The binder, an antibody Fv, covers a patch of helix, loops and strand edges on a DUF5615 domain-containing protein from Nostocales, a surface that mixes acidic side chains with hydrophobic ones. Every structure here is a prediction, and every statement about binding is inferred from those structures without any measurement.

Target: MKIILDENLPRALKVYLSAYEVTTVQEQGWAGVKNGELMARIDGVYDVFITSDKNLKYQQNLTGRTIAIIELPTNRLKLLETITDKILAEVESISLGMYVQVSL

Starting design: VH: EVQLVESGGGLVQPGGSLRLSCAASGFTFSKYRISWVRQAPGKGLEWVSLISLVGRTYYADSVKGRFIISRDNSKNTLYLQMNSLRAEDTAVYYCARSELLTPFDVWGQGTTVTVSS VL: DIQLTQSPSFLSASVGDRVTITCRASQGSGNDLAWYQQKPGKAPKLLIYGAKFLGSGVPSRFSGSGSGTEFKLTISSLQPEDFATYYCQQKGRQLTITFGQGTRLEIK

Computed backbone of the complex, before any changes:
Amino acid sequence: MKIILDENLPRALKVYLSAYEVTTVQEQGWAGVKNGELMARIDGVYDVFITSDKNLKYQQNLTGRTIAIIELPTNRLKLLETITDKILAEVESISLGMYVQVSL
Amino acid sequence: EVQLVESGGGLVQPGGSLRLSCAASGFTFSKYRISWVRQAPGKGLEWVSLISLVGRTYYADSVKGRFIISRDNSKNTLYLQMNSLRAEDTAVYYCARSELLTPFDVWGQGTTVTVSS
Amino acid sequence: DIQLTQSPSFLSASVGDRVTITCRASQGSGNDLAWYQQKPGKAPKLLIYGAKFLGSGVPSRFSGSGSGTEFKLTISSLQPEDFATYYCQQKGRQLTITFGQGTRLEIK
Repeated sequence: MKIILDENLPRALKVYLSAYEVTTVQEQGWAGVKNGELMARIDGVYDVFITSDKNLKYQQNLTGRTIAIIELPTNRLKLLETITDKILAEVESISLGMYVQVSL
Repeated sequence: EVQLVESGGGLVQPGGSLRLSCAASGFTFSKYRISWVRQAPGKGLEWVSLISLVGRTYYADSVKGRFIISRDNSKNTLYLQMNSLRAEDTAVYYCARSELLTPFDVWGQGTTVTVSS
Repeated sequence: DIQLTQSPSFLSASVGDRVTITCRASQGSGNDLAWYQQKPGKAPKLLIYGAKFLGSGVPSRFSGSGSGTEFKLTISSLQPEDFATYYCQQKGRQLTITFGQGTRLEIK
């Protein structure tokens, strides 16, 4: 199972997800790639996309995609560290094509 | 080759205990969720328990409080400690792996547990 | 807490027939529906995952469809090796797993 993190998320988040195969948009050389093109590149290649972009589901047609999306409430590491168990629980429970919002 | 092999089944009296093992090979065991699934004679499949990559455990209501799932990633082995066994626990017990988004793609051959006086 | 009901529970059909097995969920929980084939004395084998995707090595005569609360497994042209029991399975949000009661498919 392959997870890709959006470029605006702190790279330290990979430590909390170390049980999984995790990469970042930056590590793939895709920094600055717009959401439409990014979705096309990751769908069918990665299983889970994690982002803090709250507008993604309104900006992109996600119908029919296999990539599962987890929307985090913030990109601030200090706050994300207070919900690492929630993030892990959502990664453990997410389904094909699902869009899930995590709250603080 | 990817393989799961169950062992530890047998005949046990009601109220007794039994520990099942599932040995994994041919894949990175620590990266998969692993479940126990059972099938009573002539009956359908019943999920029993699951342990996640991070060690979280989940149980069917019918076994909660009596069964304990565990894993030892250093030995590539899954365990099921079964306590307070009842006649309705009589079944073939399978272990099965899953990925995050794909369900049980590899199953063992099963081990038989018979609870009878 | 999802209950899965398969219909029919038993089906008699001939080689070459097209058959459809239905799985109904008590509540919708996305597309995380799988189908398994099981022959007597053997472990189940994954056929379909994500409601519609073929498992590894599964012949193209098998297909899955549906969403929400109703899902179908279709075999387009039965082969002798397809006579077996079929189970649907769904994963809940809390990683609780439920199987349907099974559909036994026998030769006519």

Residues are numbered sequentially along each chain, without a standard antibody scheme. Substitutions come in groups, so an outcome belongs to the whole variant.

What does heavy-chain R33M/L101T do to the starting design? Arg33 hydrogen-bonds to the backbone of target Glu92, and Leu101 rests against target Asp47, Ser95 and Leu96. The variant is predicted to impair binding, and no reliable pose emerges. Methionine cannot replace arginine as a hydrogen-bond donor, and threonine offers less nonpolar surface, so either loss could matter.

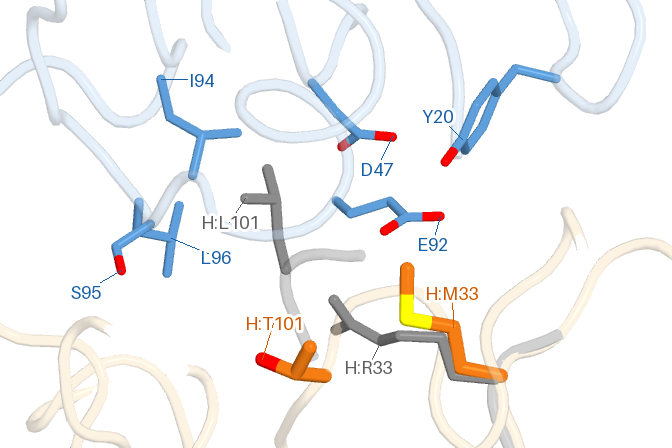
Heavy-chain R33M/L101T overlaid on the earlier pose near target Asp47, Glu92 and Leu96, with old side chains gray, new ones orange and target residues blue. These views use one predicted model apiece and draw its polar contacts as dashes; the text goes by what most predictions agree on, which may be fewer bonds.

How does light-chain D32A/F53V compare? Asp32 lies against target Ser95, and Phe53 against target Thr66. This variant scores below the starting design in predicted binding. Its placement is uncertain, but both side chains shrink, which may leave the light chain too little to hold.

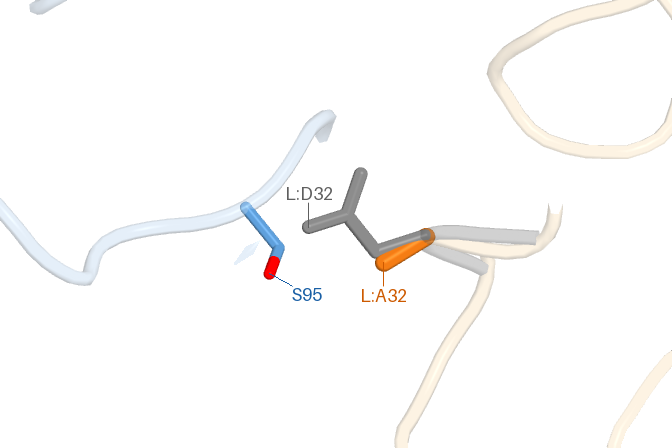
Light-chain D32A overlaid on the earlier pose beside target Ser95.

What about heavy-chain L53P/V54L with light-chain F53R? Heavy-chain Leu53 touches target Ala19 and Tyr20, Val54 only grazes Ala19 and Glu92, and light-chain Phe53 meets Thr66. The predicted effect is positive, making this the running best. Pro53 keeps the old contacts, while the longer Leu54 reaches target Ala19, Tyr20, Leu88 and Glu92. Light-chain Arg53 forms a salt bridge with target Asp43 and a hydrogen bond to Thr66. Heavy-chain Lys31 also engages target Tyr20. These gains plausibly outweigh a lost hydrogen bond from light-chain Lys91 to the backbone of target Ser93.

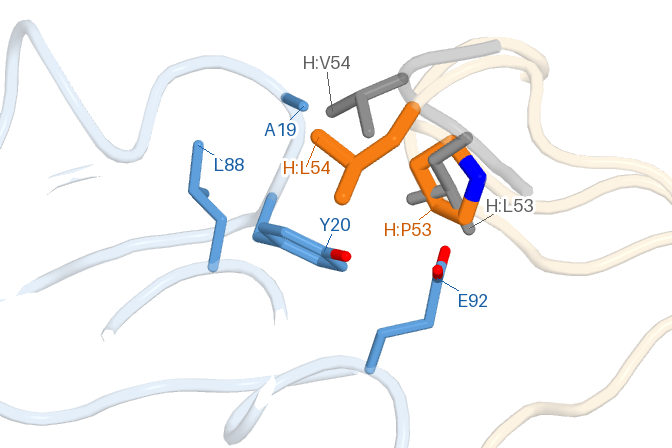
Heavy-chain L53P/V54L with target Ala19, Tyr20, Leu88 and Glu92.

What follows from heavy-chain S52D/P53D/L100I? Ser52 hydrogen-bonds to target Glu92, Pro53 sits on Ala19 and Tyr20, and Leu100 touches Asp47. The modelled interaction gets much weaker, with no dependable pose. Asp52 would put a negative charge beside target Glu92, a likely source of repulsion.

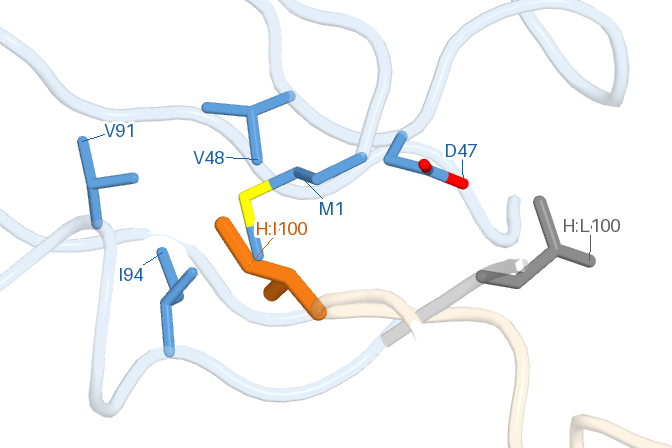
Heavy-chain L100I overlaid on the earlier pose near target Met1, Asp47 and Ile94.

How does heavy-chain Y32L/L101A fare alongside light-chain D32R? Tyr32 has no lasting contact, Leu101 lies on target Asp47, Ser95 and Leu96, and Asp32 hydrogen-bonds to Ser95. Predicted binding falls far below the running best, and the complex cannot be placed with confidence. Alanine probably leaves a gap, while arginine brings extra length and the opposite charge to the spot beside target Ser95.

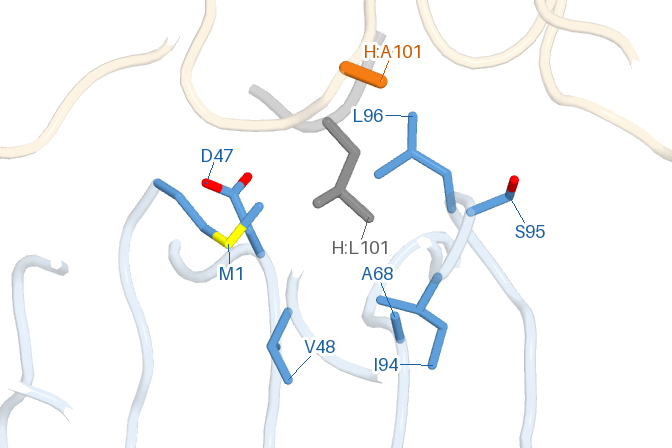
Heavy-chain L101A overlaid on the earlier pose near target Asp47, Ser95 and Leu96.

What happens with heavy-chain P53A/Y58R and light-chain L95I? Pro53 contacts target Ala19 and Tyr20, Tyr58 hydrogen-bonds to Glu92, and Leu95 just brushes Glu92. The variant is predicted to diminish binding sharply and yields no trustworthy pose. Arginine might seem a natural partner for glutamate, but it may miss the geometry that the tyrosine hydroxyl provides.

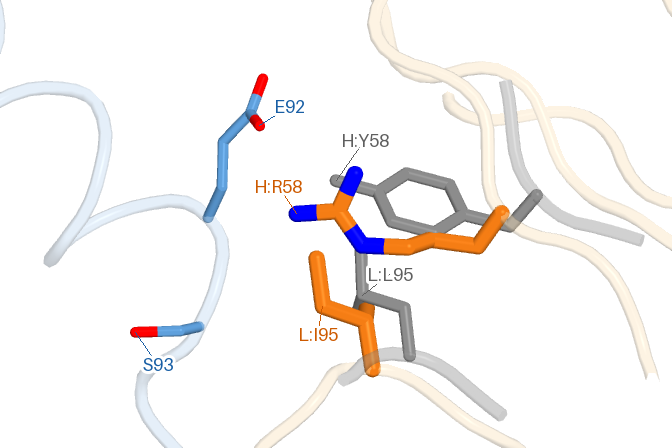
Heavy-chain Y58R and light-chain L95I with target Glu92 and Ser93.

What is the effect of heavy-chain S30N/R56K/L100V? Ser30 skims target Ala19, Arg56 forms a salt bridge with Glu92, and Leu100 meets Asp47. The predicted effect is strongly negative, and the pose is unresolved. The substitutions look mild, though the shorter, β-branched valine may fit poorly where leucine sits.

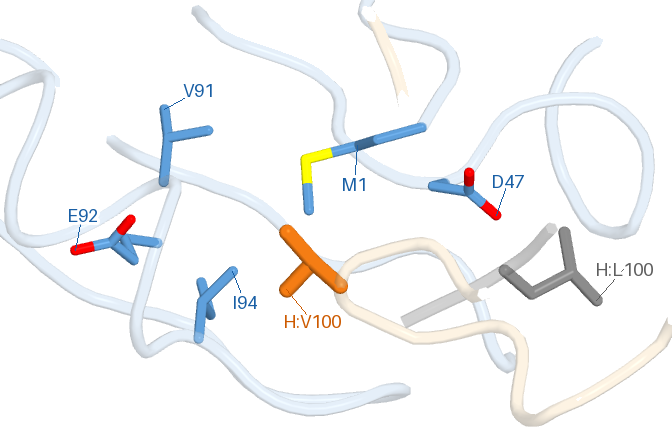
Heavy-chain L100V overlaid on the earlier pose near target Met1, Asp47 and Ile94.

Where does heavy-chain L100S/T102E lead? Leu100 leans on target Asp47, while Thr102 makes no consistent contact. This variant scores far below the running best in predicted binding, without a reliable pose. Serine gives up nonpolar bulk, and glutamate adds negative charge to a loop facing target Asp47, so both are plausible causes.

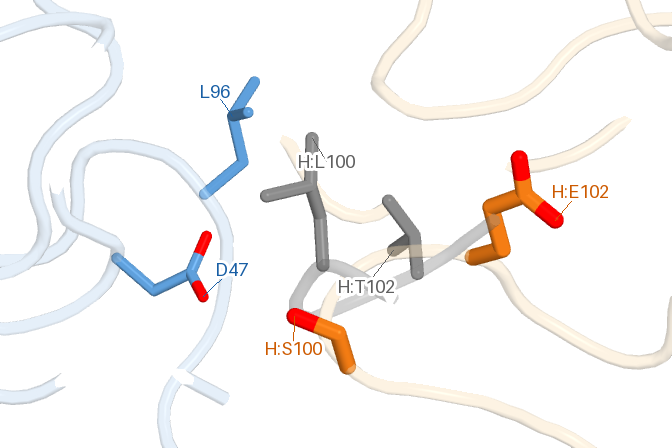
Heavy-chain L100S/T102E with target Asp47 and Leu96.

What comes of heavy-chain R56N/S98G with light-chain N31Y? Arg56 pairs with target Glu92, whereas Ser98 and Asn31 have no stable contacts. The combination is predicted to improve binding and becomes the running best. Asn56 hydrogen-bonds to and lies against target Glu92, so a salt bridge here appears dispensable. Light-chain Tyr31 reaches target Thr66, and light-chain Lys52 gains a hydrogen bond to the backbone of Gly64. The broader light-chain footprint may explain the gain. Gly98 makes no steady contact, so any contribution from it would be indirect.

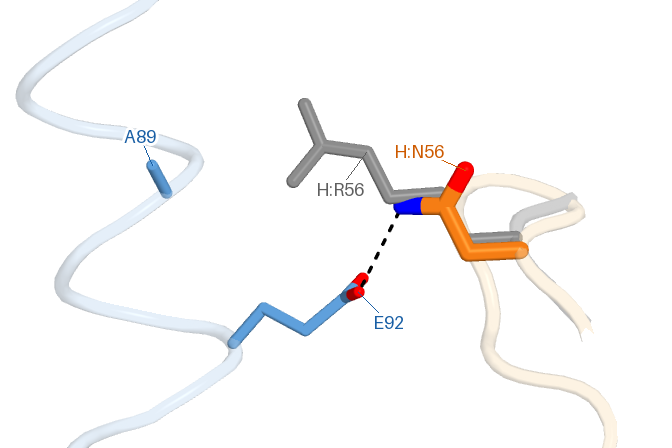
Heavy-chain R56N with target Ala89 and Glu92.

How does the interface respond to heavy-chain R33I/P53L and light-chain R53L? Arg33 bonds to the backbone of target Glu92, Pro53 covers Ala19 and Tyr20, and light-chain Arg53 engages Asp43 and Thr66. The modelled interaction becomes far weaker. Ile33 loses touch with the target, heavy-chain Leu53 keeps the proline's contacts, and light-chain Leu53 retains only packing against Thr66. Heavy-chain Lys31 and light-chain Lys91 gain hydrogen bonds to the target backbone, but these apparently cannot make up for the arginines' polar contacts.

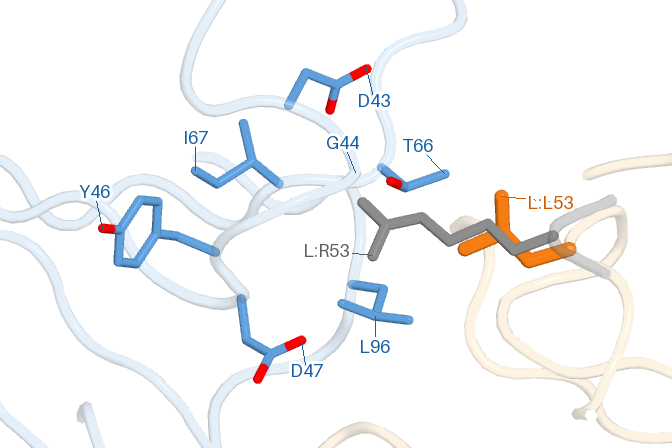
Light-chain R53L with target Asp43, Gly44 and Thr66.

What about heavy-chain N56Y/Y58R with light-chain Y31D? Asn56 and Tyr58 both hydrogen-bond to target Glu92, and Tyr31 rests on Thr66. The variant is predicted to impair binding severely, leaving the pose in doubt. Replacing neighbouring partners of target Glu92 together may disrupt their arrangement, while aspartate lacks the ring that covers Thr66.

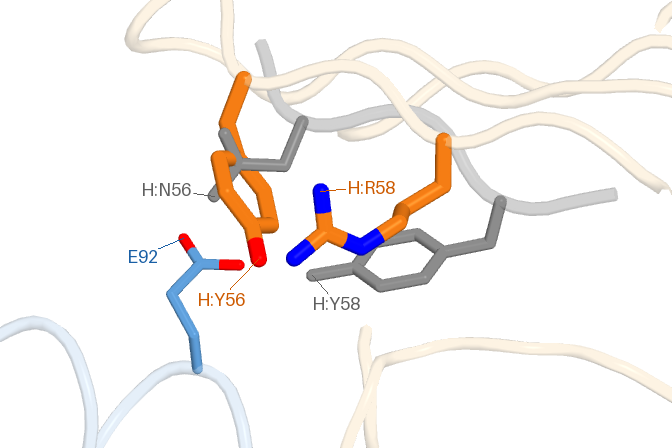
Heavy-chain N56Y/Y58R with target Glu92.

What does heavy-chain P53E do together with light-chain R53F? Pro53 touches target Ala19 and Tyr20, and Arg53 holds a salt bridge to Asp43 and a hydrogen bond to Thr66. The pair is predicted to boost binding and is carried forward as the running best. Glu53 hydrogen-bonds to the backbone of target Met1 while still touching Tyr20. The restored Phe53 spreads over target Asp43, Gly44 and Thr66. Heavy-chain Lys31 adds backbone contacts with target Met1 and Ser18, and heavy-chain Glu99 meets Lys2. A closer hold on the target's N-terminus, with the ring's broad packing, probably offsets the lost salt bridge.

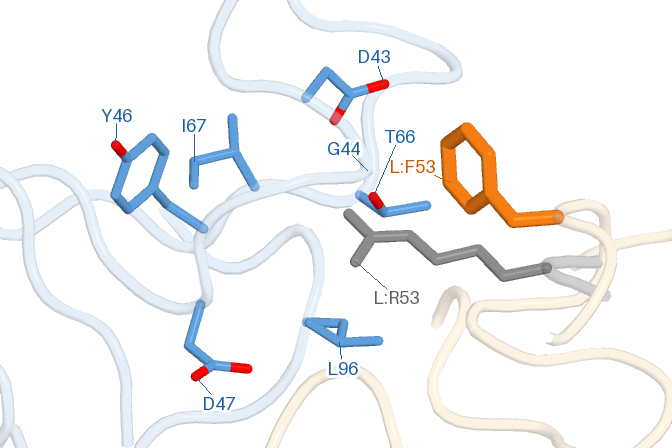
Light-chain R53F with target Asp43, Gly44 and Thr66.

How does heavy-chain E53P fare with light-chain Y31N/K52S? Glu53 bonds to the backbone of target Met1, Tyr31 and Lys52 bond to that of Gly64, and Tyr31 also covers Thr66. The predicted effect is negative. Pro53 returns to target Ala19 and Tyr20, while Asn31 and Ser52 make no lasting contact. Heavy-chain Glu99 also leaves target Met1 and Lys2, suggesting that the interface loosens at both edges.

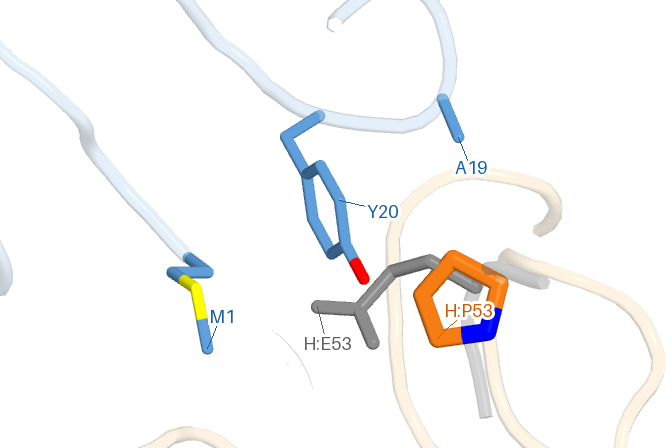
Heavy-chain E53P with target Met1, Ala19 and Tyr20.

What happens with heavy-chain Y32W/L101W and light-chain G50W? Tyr32 has no regular partner, and Gly50 grazes target Thr66 and Leu96. Leu101 lies on target Gly44, Val45 and Leu96, with a backbone hydrogen bond to Asp47. Modelled binding gets much weaker. Trp50 packs against target Thr66 and Leu96, but neither heavy-chain tryptophan holds a contact, and heavy-chain Leu100 loses Asp47. The large rings probably crowd the CDR-H3 loop out of position.

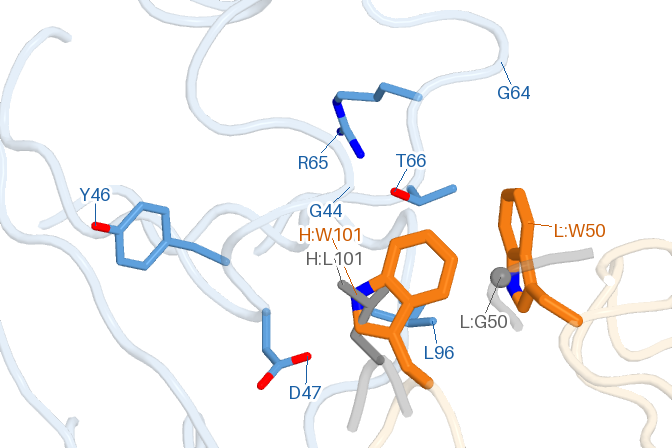
Heavy-chain L101W and light-chain G50W with target Asp47, Thr66 and Leu96.

Where does heavy-chain L54N with light-chain Y49H/G50N land? Leu54 packs against target Tyr20 and Glu92, framework Tyr49 hydrogen-bonds to the backbone of Gly44, and Gly50 lightly touches Thr66 and Leu96. In predicted binding it scores far below the running best. Asn54 hydrogen-bonds to target Tyr20 and Glu92, and Asn50 contacts Thr66 and Leu96, but the shorter His49 loses Gly44. Heavy-chain Leu100 also loses its backbone bond to target Asp47. The new polar contacts seem a poor trade, and added bulk at light-chain position 50 may again disturb CDR-H3.

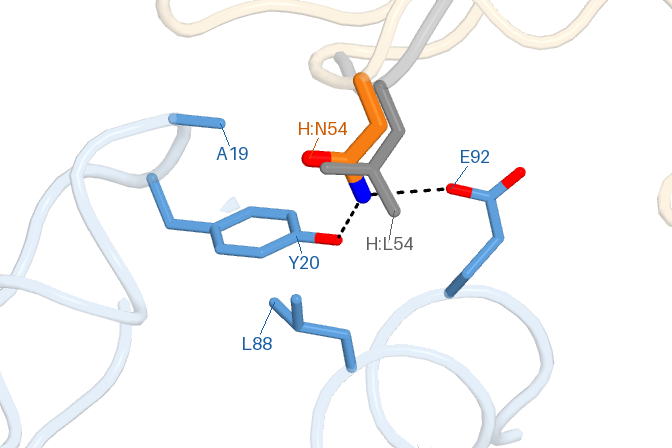
Heavy-chain L54N with target Ala19, Tyr20, Leu88 and Glu92.

What does light-chain Y31W/G50S/K91R bring? Tyr31 contacts target Gly64 and Thr66, Gly50 sits near Thr66 and Leu96, and Lys91 hydrogen-bonds to Ser95. The predicted effect is strongly negative, with no credible pose. Every side chain grows, so crowding is possible, and tryptophan lacks tyrosine's hydroxyl.

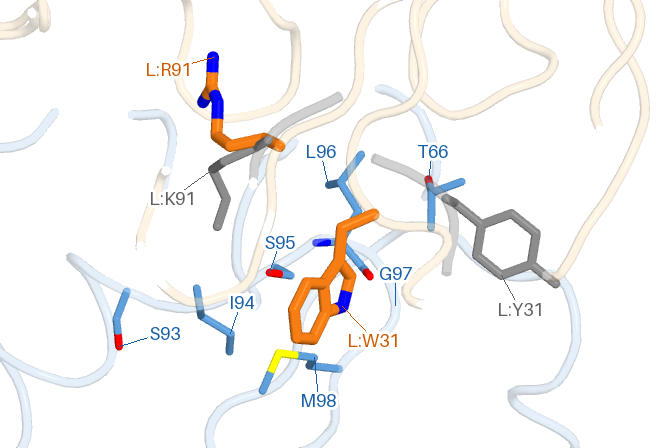
Light-chain Y31W/K91R overlaid on the earlier pose near target Thr66, Ser95 and Leu96.

How does heavy-chain E99D perform with light-chain F53W/K91N? Glu99 touches target Met1 and Lys2, close to the like-charged Asp47. Phe53 covers target Asp43, Gly44 and Thr66, and Lys91 bonds to Ser95. The variant is predicted to diminish binding greatly, and its placement is unreliable. Aspartate and asparagine may be too short to reach the old partners, and tryptophan may be too wide.

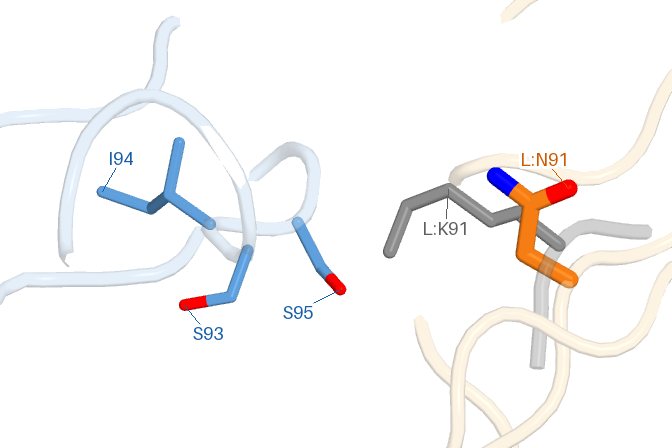
Light-chain K91N overlaid on the earlier pose near target Ser93, Ile94 and Ser95.

What results from heavy-chain L100W with light-chain Y31L/F53L? Leu100 nestles among target Met1, Asp47, Ile94, Ser95 and Leu96, and its backbone bonds to Asp47. Tyr31 and Phe53 flank target Thr66. The modelled interaction weakens greatly. Trp100 keeps most of the packing but loses target Ile94 and the backbone bond. Leu31 touches only target Leu96, Leu53 makes no steady contact, and heavy-chain Lys31 and Glu99 let go of Met1. An oversized central residue and the loss of the flat light-chain rings are both likely contributors.

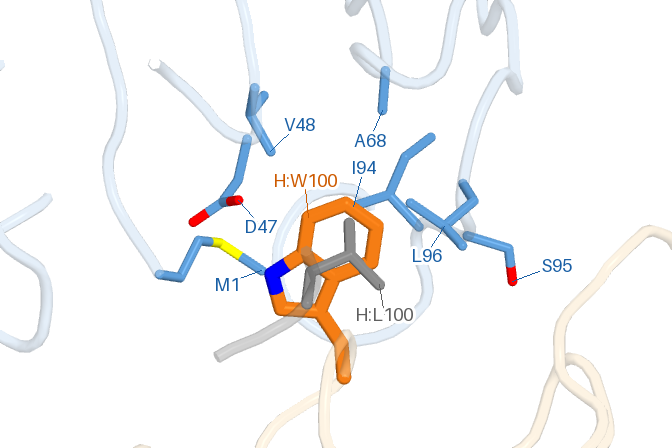
Heavy-chain L100W with target Met1, Asp47, Ile94, Ser95 and Leu96.

The best design overall is the one formed by heavy-chain P53E and light-chain R53F. It differs from the start by heavy-chain L53E/V54L/R56N/S98G and light-chain N31Y, has a confidently modelled interface, and scores far above the start in predicted binding.

Final design: VH: EVQLVESGGGLVQPGGSLRLSCAASGFTFSKYRISWVRQAPGKGLEWVSLISELGNTYYADSVKGRFIISRDNSKNTLYLQMNSLRAEDTAVYYCARGELLTPFDVWGQGTTVTVSS VL: DIQLTQSPSFLSASVGDRVTITCRASQGSGYDLAWYQQKPGKAPKLLIYGAKFLGSGVPSRFSGSGSGTEFKLTISSLQPEDFATYYCQQKGRQLTITFGQGTRLEIK

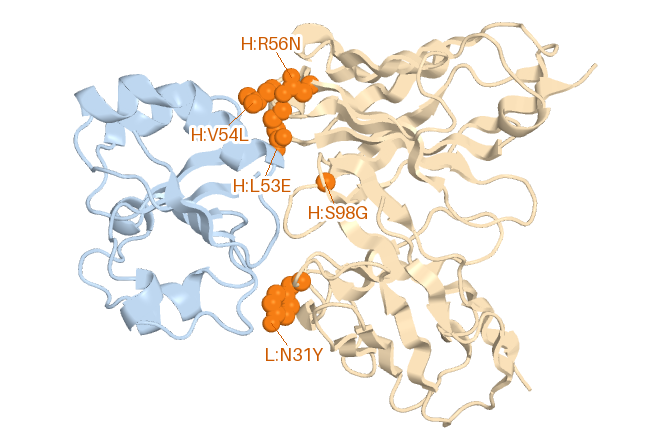
The final complex, with the target pale blue, the binder pale orange and side chains that differ from the start as orange spheres.

What does this target want from a binder? The predictions favor hydrogen-bond donors around target Glu92, supplied by heavy-chain Arg33, Ser52, Asn56 and Tyr58, with Leu54 bridging to target Tyr20. At the centre they favor heavy-chain Leu100 and Leu101, which pack around target Leu96 and bond to Asp47 through their backbones. At one edge, heavy-chain Lys31, Glu53 and Glu99 hold the target's N-terminus. At the other, light-chain Tyr31 and Phe53 lay aromatic rings around target Thr66, while light-chain Tyr49 and Lys52 bond to the target backbone and light-chain Asp32 and Lys91 bond to Ser95.

The predictions disfavor variants that replace either central leucine, give light-chain Gly50 a side chain, remove heavy-chain Arg33 or Tyr58, or put an acid at heavy-chain position 52 beside target Glu92. Since no substitution is tested alone, these are inferred patterns, but together they favor close fit and well-placed hydrogen bonds over added bulk or salt bridges alone.